# Designing a minibinder for Activator of Hsp90 ATPase homologue 1/2-like C-terminal domain-containing protein

A phenylalanine on a target helix is this site's landmark, accompanied by a tyrosine on a strand and acidic residues in loops. Every binding effect described here, like every structure, is predicted by computation rather than measured.

Target sequence: MTDNELDDQPIEEETTELRITRTVDTPREHLWEAWTDPEQVAKWWGPNGFTTTVHEMNVRLGSVWRFVMHGPDGADYRNEFVSDEIVEPERLIYTHPPNEENGFLRFQVTVAFDEGDGGRNDLTFRMDFDSAAERETLEEFGGVEAADQTLDRLGGFLTNGGAGGGE

Starting binder, 85 residues: MSLIEEIKKLIEEFIKEIKESSNKDSINLIIAKFKKSIKKILSLANLSDKDFKQLKKILKGYAKIPELKYVFGIIYLYIKKARKQ

Predicted structure:
């Protein structure tokens, strides 16, 4: 009998996704605005030590979301997403195309905002990869940590009503 | 010169250039040159499992330095993509 306590654990080692969830005390419409207003995105987007300049951000099917992340190393990291699905104020789906200059693989991002009890909302950030090996590649160099930090910064931005992102 | 030695030499040159840099435009150019040089070497060679393990250890060491973390993260992704196995 080898299946007692071991079989109770979730089986997610071989999935092609990375998922992070947060519960926030922010109305869903404010979460939507934080993710779709370029002036707000520029204030919170990025892991610790980064600042972000948004060059193009149209929240329409097939539109391009183009921005530059300014790293703590002094370097600029150009990024693009292509919008796949937009269901205001509930869900955004974007594709990050391959970027050989930065070594990034193709992956799809789903951001979902689900209403919970008492004005609390659940934020789901999910990245979908073409294979588990590609997911593991991003994990090996801190992709989960980078996403966690980015969502922590969003939380701080929302808590301060935008003042945390100000000069 | 072996693949590992060539990459180590590029890293040493990169670190020196970054330390001597005085502005953001120079830093961006130095990093772009470094990334291009690494990609060129990798496109001309097949990376063995032994070389990959050695390079991974070297790059993770440099990635512990906060201001170098993201550049070396990118170099690691190039090396992983170039891996033969």
């Amino acid at each position: 009998m080898t299946d007692n306590e071991l079989d109770d654990q979730p089986i997610e080692e071989e999935t092609t996704e990375l998922r992070i969830t947060r519960t926030v005390d922010t109305p869903r419409e404010h979460l939507w605005e934080a993710w779709t207003d370029p002036e707000q995105v520029a204030k919170w987007w990025g892991p610790n030590g980064f600042t972000t300049t948004v060059h193009e951000m149209n929240v329409r099917l097939g539109s391009v979301w183009r921005f530059v992340m300014h790293g703590p190393d002094g370097a600029d990291y150009r990024n693009e997403f292509v919008s796949d699905e937009i269901v205001e104020p509930e869900r955004l789906i974007y594709t990050h195309p391959p970027n050989e200059e930065n070594g990034f693989l193709r992956f799809q991002v789903t951001v979902a905002f689900d209403e919970g009890d008492g004005g609390r909302n659940d934020l789901t950030f999910r990245m979908d990869f073409d294979s588990a090996a590609e997911r593991e590649t991003l994990e090996e160099f801190g992709g989960v940590e980078a996403a966690d930090q980015t969502l922590d910064r969003l939380g701080g931005f929302l808590t301060n009503g935008g003042a945390g992102g100000g000069e | 010169m072996s693949l590992i030695e060539e990459i180590k030499k590029l890293i040493e040159e990169f670190i020196k250039e970054i330390k001597e840099s005085s502005n953001k435009d120079s830093i961006n150019l130095i990093i772009a040159k470094f990334k291009k040089s690494i990609k060129k070497i990798l496109s001309l060679a097949n990376l063995s499992d032994k070389d990959f393990k050695q390079l991974k250890k070297i790059l993770k060491g440099y990635a512990k330095i906060p201001e170098l973390k993201y550049v070396f993260g990118i170099i690691y992704l190039y090396i992983k993509k170039a891996r033969k196995q």

Initially, binder helix 2 meets the target strand around D76, helix 3 touches the landmark F141, and helix 4 spans target Y77, G103 and F141. Each variant makes substitutions in the incumbent, the best binder so far, and is compared with it.

1. What does G73L/Y76M do in helix 4? Predicted binding is improved, and both substitutions are kept. Glycine only grazes target F141, whereas leucine lies against T137, L138 and F141. Methionine retains the tyrosine's contact with F141 and adds T137. Fuller nonpolar coverage of this helix probably helps, though neither substitution can be credited alone.

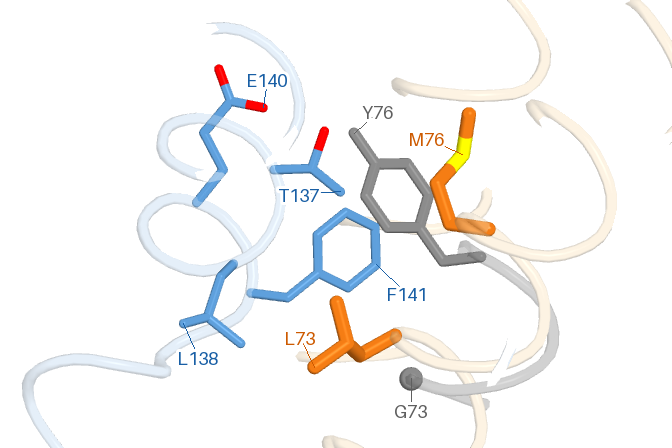
G73L/Y76M with target T137, L138, E140 and F141, showing old side chains in gray, new ones in orange and target residues in blue. Each close-up shows one of several predicted models, with close polar atoms joined by dashes; the text follows the consensus of the predictions, so the two can differ.

2. How does V71R in helix 4 fare? Predicted binding is essentially unchanged, so valine stays. Arginine turns marginal contacts into a salt bridge with target D73 and a hydrogen bond to Y77. Losses elsewhere, including hydrogen bonds from binder N28 and K35 to the target backbone, may offset this.

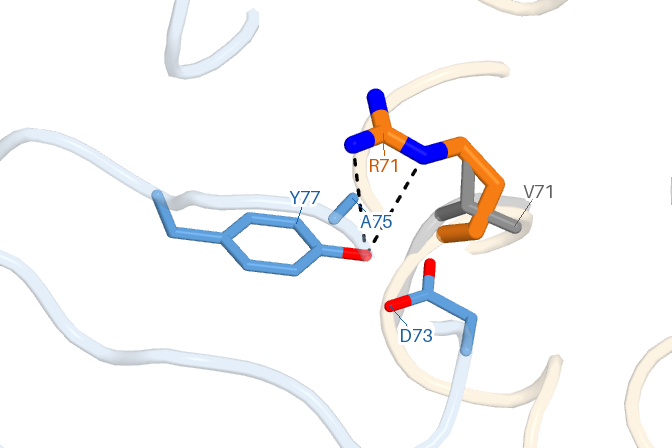
V71R with target D73, A75 and Y77.

3. What follows from N28Q in helix 2? The variant is about level in predicted binding and is set aside. Asparagine hydrogen-bonds to both the backbone and side chain of target D76. The longer glutamine keeps the backbone bond and rests against A75 and D76, apparently an even trade.

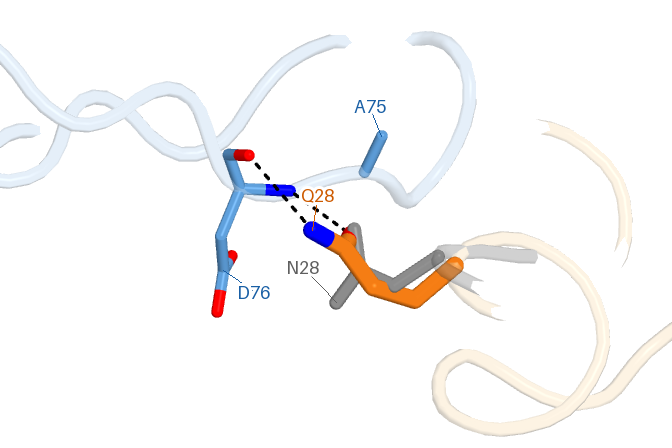
N28Q beside target A75 and D76.

4. What happens with A63P in helix 3? Predicted binding is reduced. Alanine touches target F141, while proline finds no lasting contact, and contacts shift on helices 2 and 4. Proline lacks the amide hydrogen that helices use, so it may distort the backbone.

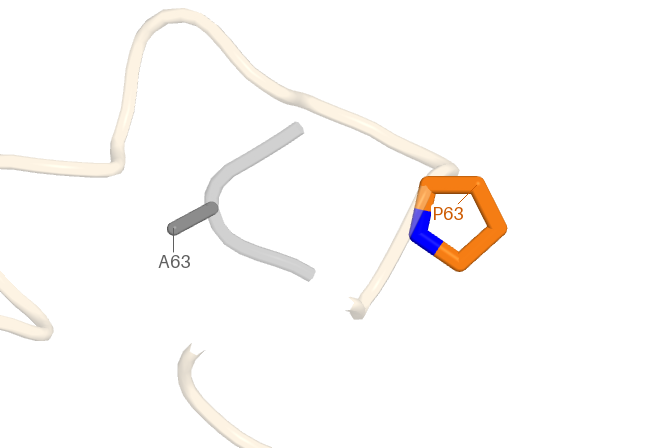
A63P, with the old binder overlaid on the new pose.

5. Does F72H in helix 4 make a difference? Predicted binding is sharply reduced. Phenylalanine only brushes target F141, yet the histidine variant cannot be placed reliably on the target. That slight contact does not explain the result; the nonpolar ring may support the binder's own fold.

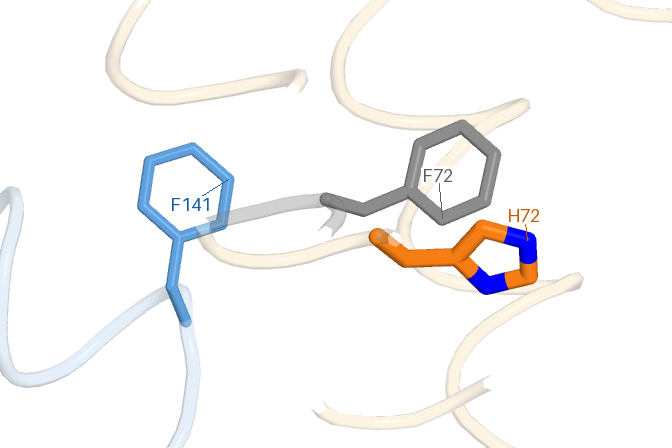
F72H near target F141.

6. What comes of K60L in helix 3? It improves predicted binding and joins the incumbent. Lysine contacts target F141, and leucine covers both E140 and F141. An uncharged, branched side chain plausibly suits the aromatic ring better.

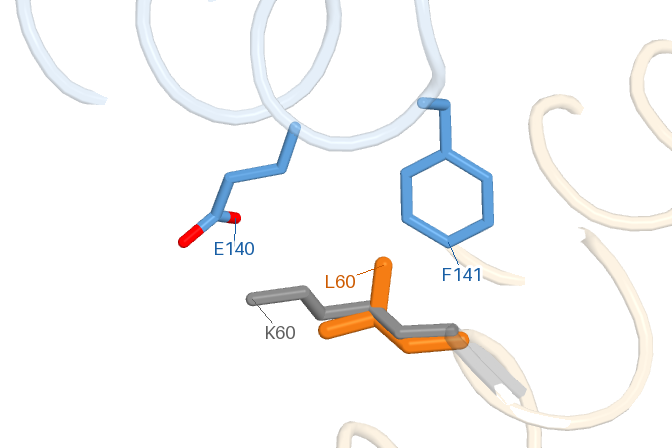
K60L with target E140 and F141.

7. How does Y70M in helix 4 compare? Predicted binding stays about the same, and tyrosine remains. Methionine preserves the contact with target Y77 and also reaches F50, suggesting that a flexible nonpolar chain can stand in for the ring.

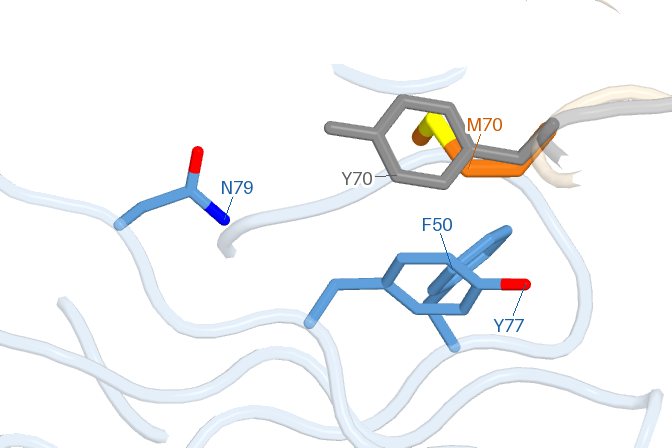
Y70M with target F50, Y77 and N79.

8. What does N28F do in helix 2? It greatly reduces predicted binding. The incumbent's asparagine hydrogen-bonds to the backbone of target D76, while the variant yields no dependable bound arrangement. Since glutamine is tolerated, the likely problem is a bulky ring that cannot make this bond.

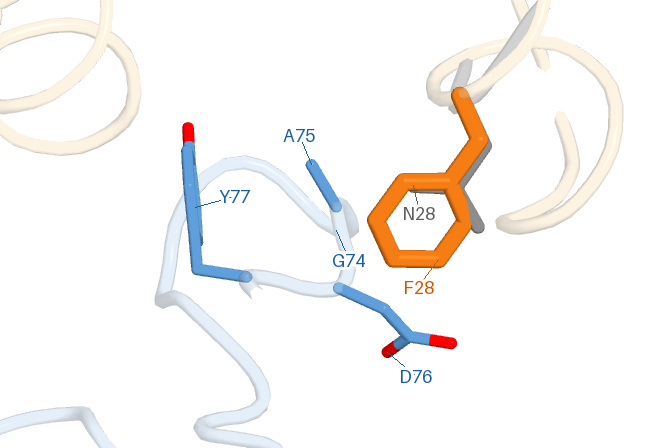
N28F with target G74, A75, D76 and Y77.

9. What about K24L/K81S, in helices 2 and 4? The pair reduces predicted binding. Binder K24 has a hydrogen bond to target H70 and a salt bridge with D76, whereas leucine merely touches G74. Serine keeps position 81's contact with target F104 and adds others, including a bond to the E100 backbone. The lost K24 interactions are a plausible cause, but this pair cannot establish that.

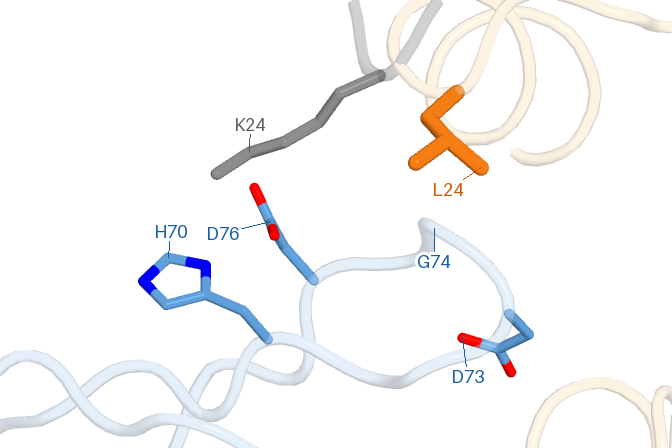
K24L with target H70, D73, G74 and D76.

10. How does L59Y/Y70W, in helices 3 and 4, turn out? Predicted binding is much reduced. In the incumbent, L59 meets target F141 and Y70 meets target Y77; the variant gives no trustworthy complex. Either larger side chain could crowd the interface, and their effects cannot be separated.

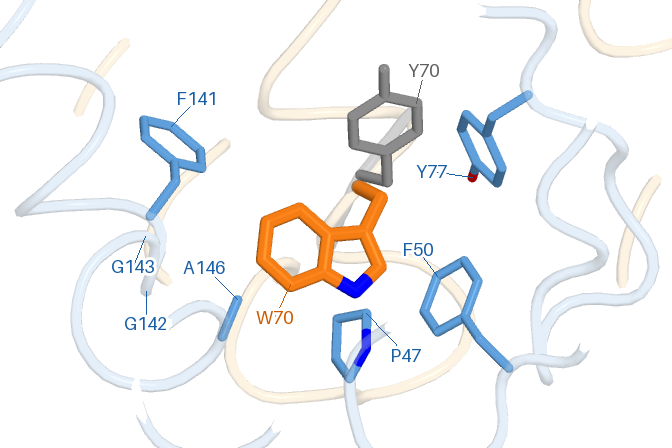
Y70W among target residues including F50, Y77, F141 and A146.

11. What is the effect of K24F in helix 2? Predicted binding is reduced. Like leucine, phenylalanine touches target G74 and gives up the bonds to H70 and D76. This single substitution strengthens the inference that lysine's charged tip matters here.

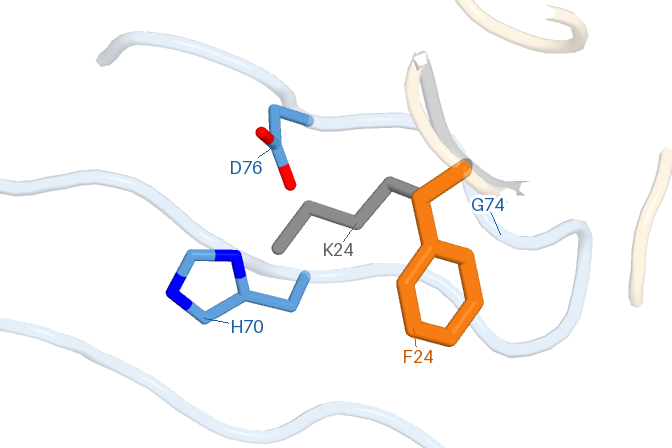
K24F with target H70, G74 and D76.

12. Where does I31E in helix 2 lead? Predicted binding is improved, making this the incumbent. Isoleucine scarcely reaches target D73, A75 and Y77. Glutamate settles against A75 and Y77 and hydrogen-bonds to Y77, while binder N28 regains its bond to the side chain of target D76. These gains seem to outweigh the nearby negative charge of D73.

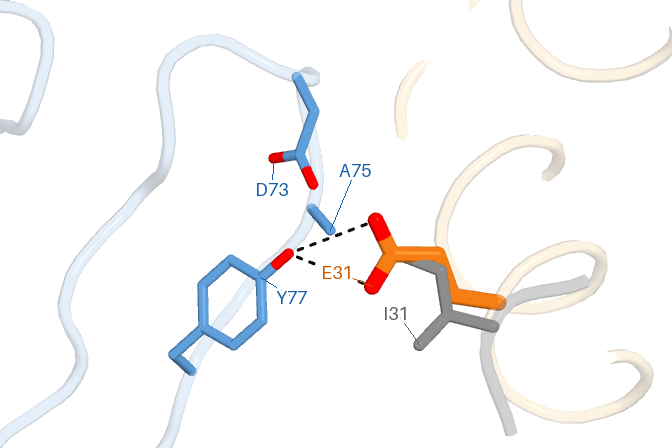
I31E with target D73, A75 and Y77.

13. What results from E31R/Y78L, in helices 2 and 4? This combination reduces predicted binding. Arginine removes the like-charge pairing with target D73 and bonds to the D76 backbone, but loses Y77. Leucine exchanges tyrosine's bond to the target E100 backbone for contact with F104. From this variant alone, either loss could be responsible.

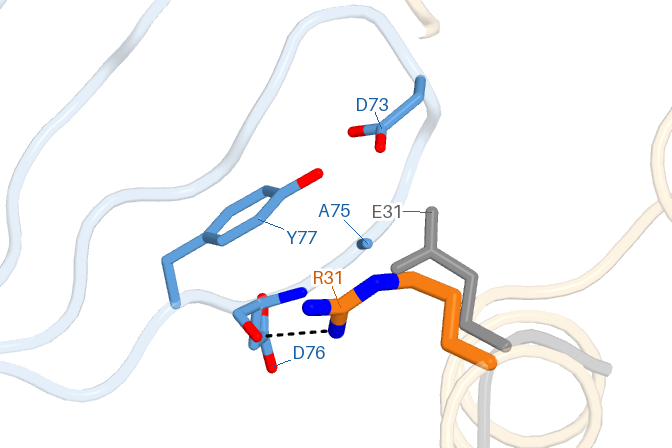
E31R with target D73, A75, D76 and Y77.

14. How does Y70M/Y78L in helix 4 perform? Predicted binding is effectively unchanged, and the incumbent stands. Methionine again adds target F50 to its Y77 contact, and leucine again trades the E100 bond for F104. Because Y70M is also neutral alone, Y78L appears tolerated, which points to E31R as the liability in variant 13.

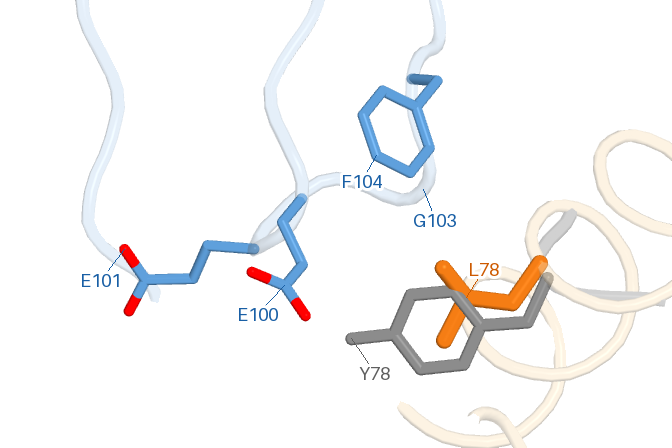
Y78L with target E100, E101, G103 and F104.

15. What does E67P bring to helix 4? The result is reduced predicted binding. Both residues touch target P72 and D73, so local contacts offer no explanation. Binder K69 loses its contact with target F141, perhaps because proline alters the helix.

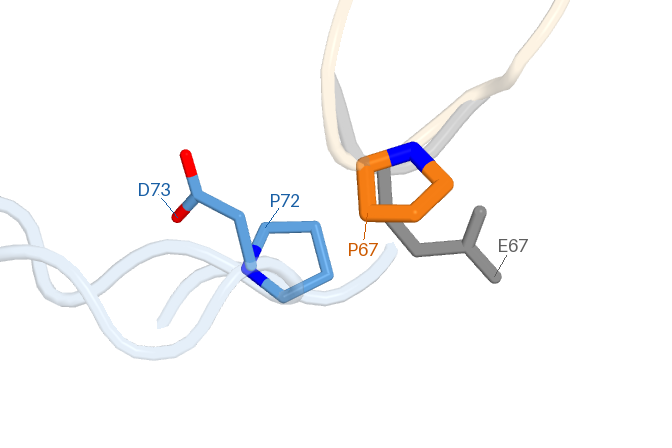
E67P beside target P72 and D73.

16. And E67P/F72A, both in helix 4? Predicted binding is strongly reduced. Proline now touches only target D73, and binder N28 loses a hydrogen bond to target D76, although alanine contacts F141 more than phenylalanine does. The drop exceeds that of E67P alone, again suggesting a structural role for binder F72.

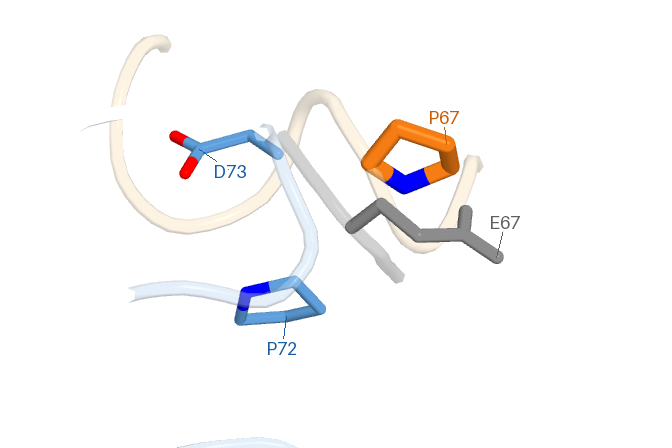
E67P in the paired variant, with target P72 and D73.

17. What happens with Q54E/L68F, in helices 3 and 4? Predicted binding hardly moves, and neither is adopted. Position 54 has no persistent target contact with either residue. Phenylalanine at 68 sits more fully against target D73 than leucine does, but a ring probably gains little beside a carboxylate.

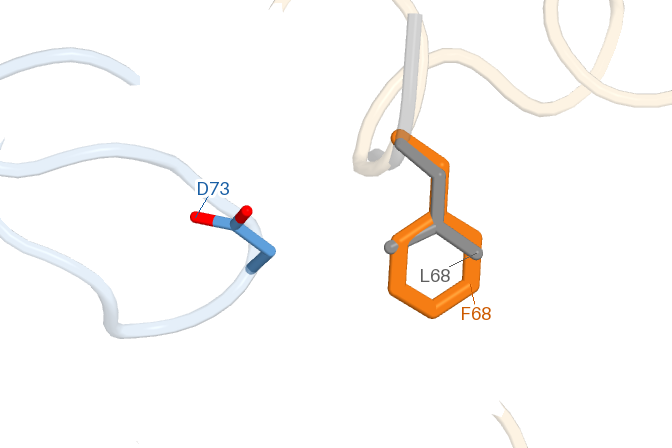
L68F near target D73.

18. Does K39R in helix 2 make a difference? It leaves predicted binding about the same, so lysine is retained. Both side chains form a salt bridge with target E100. Arginine and binder Y78 gain contact with target F104, without evident benefit.

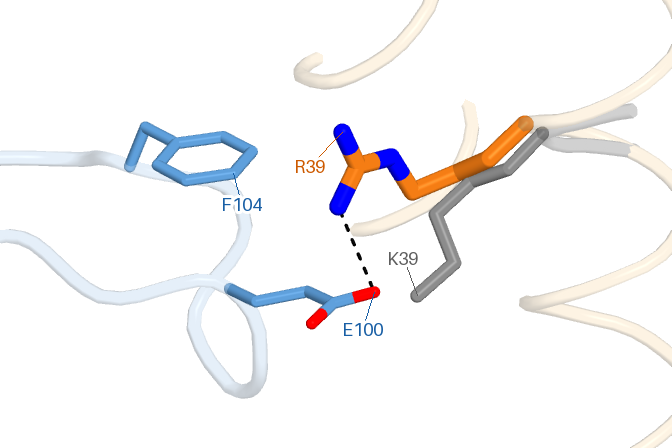
K39R with target E100 and F104.

The best design overall is variant 12, carrying I31E/K60L/G73L/Y76M. Its predicted binding is greatly improved over the start, and its interface is modelled with confidence.

Final sequence: MSLIEEIKKLIEEFIKEIKESSNKDSINLIEAKFKKSIKKILSLANLSDKDFKQLKKILLGYAKIPELKYVFLIIMLYIKKARKQ

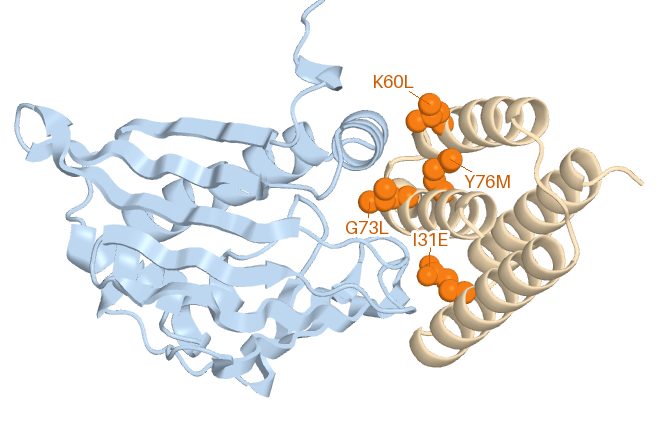
The whole final complex, with the target pale blue, the binder pale orange and the side chains that differ from the start as orange spheres.

Around target F141, the predictions favor nonpolar binder side chains: L59, L60 and A63 from helix 3, with L73 and M76 from helix 4. Along the target strands they favor polar partners: lysine at binder position 24 for H70 and D76, an amide at 28 for the D76 backbone, and glutamate at 31 for Y77. There is more latitude at binder position 39, where lysine or arginine pairs with target E100, at 70, which accepts tyrosine or methionine, and apparently at 78, which accepts leucine.

The predictions argue against nonpolar replacements for binder K24, phenylalanine at 28, proline at 63 or 67, enlarging 59 and 70 together, and probably arginine at 31. They also favor keeping binder F72, despite how little of the target it touches.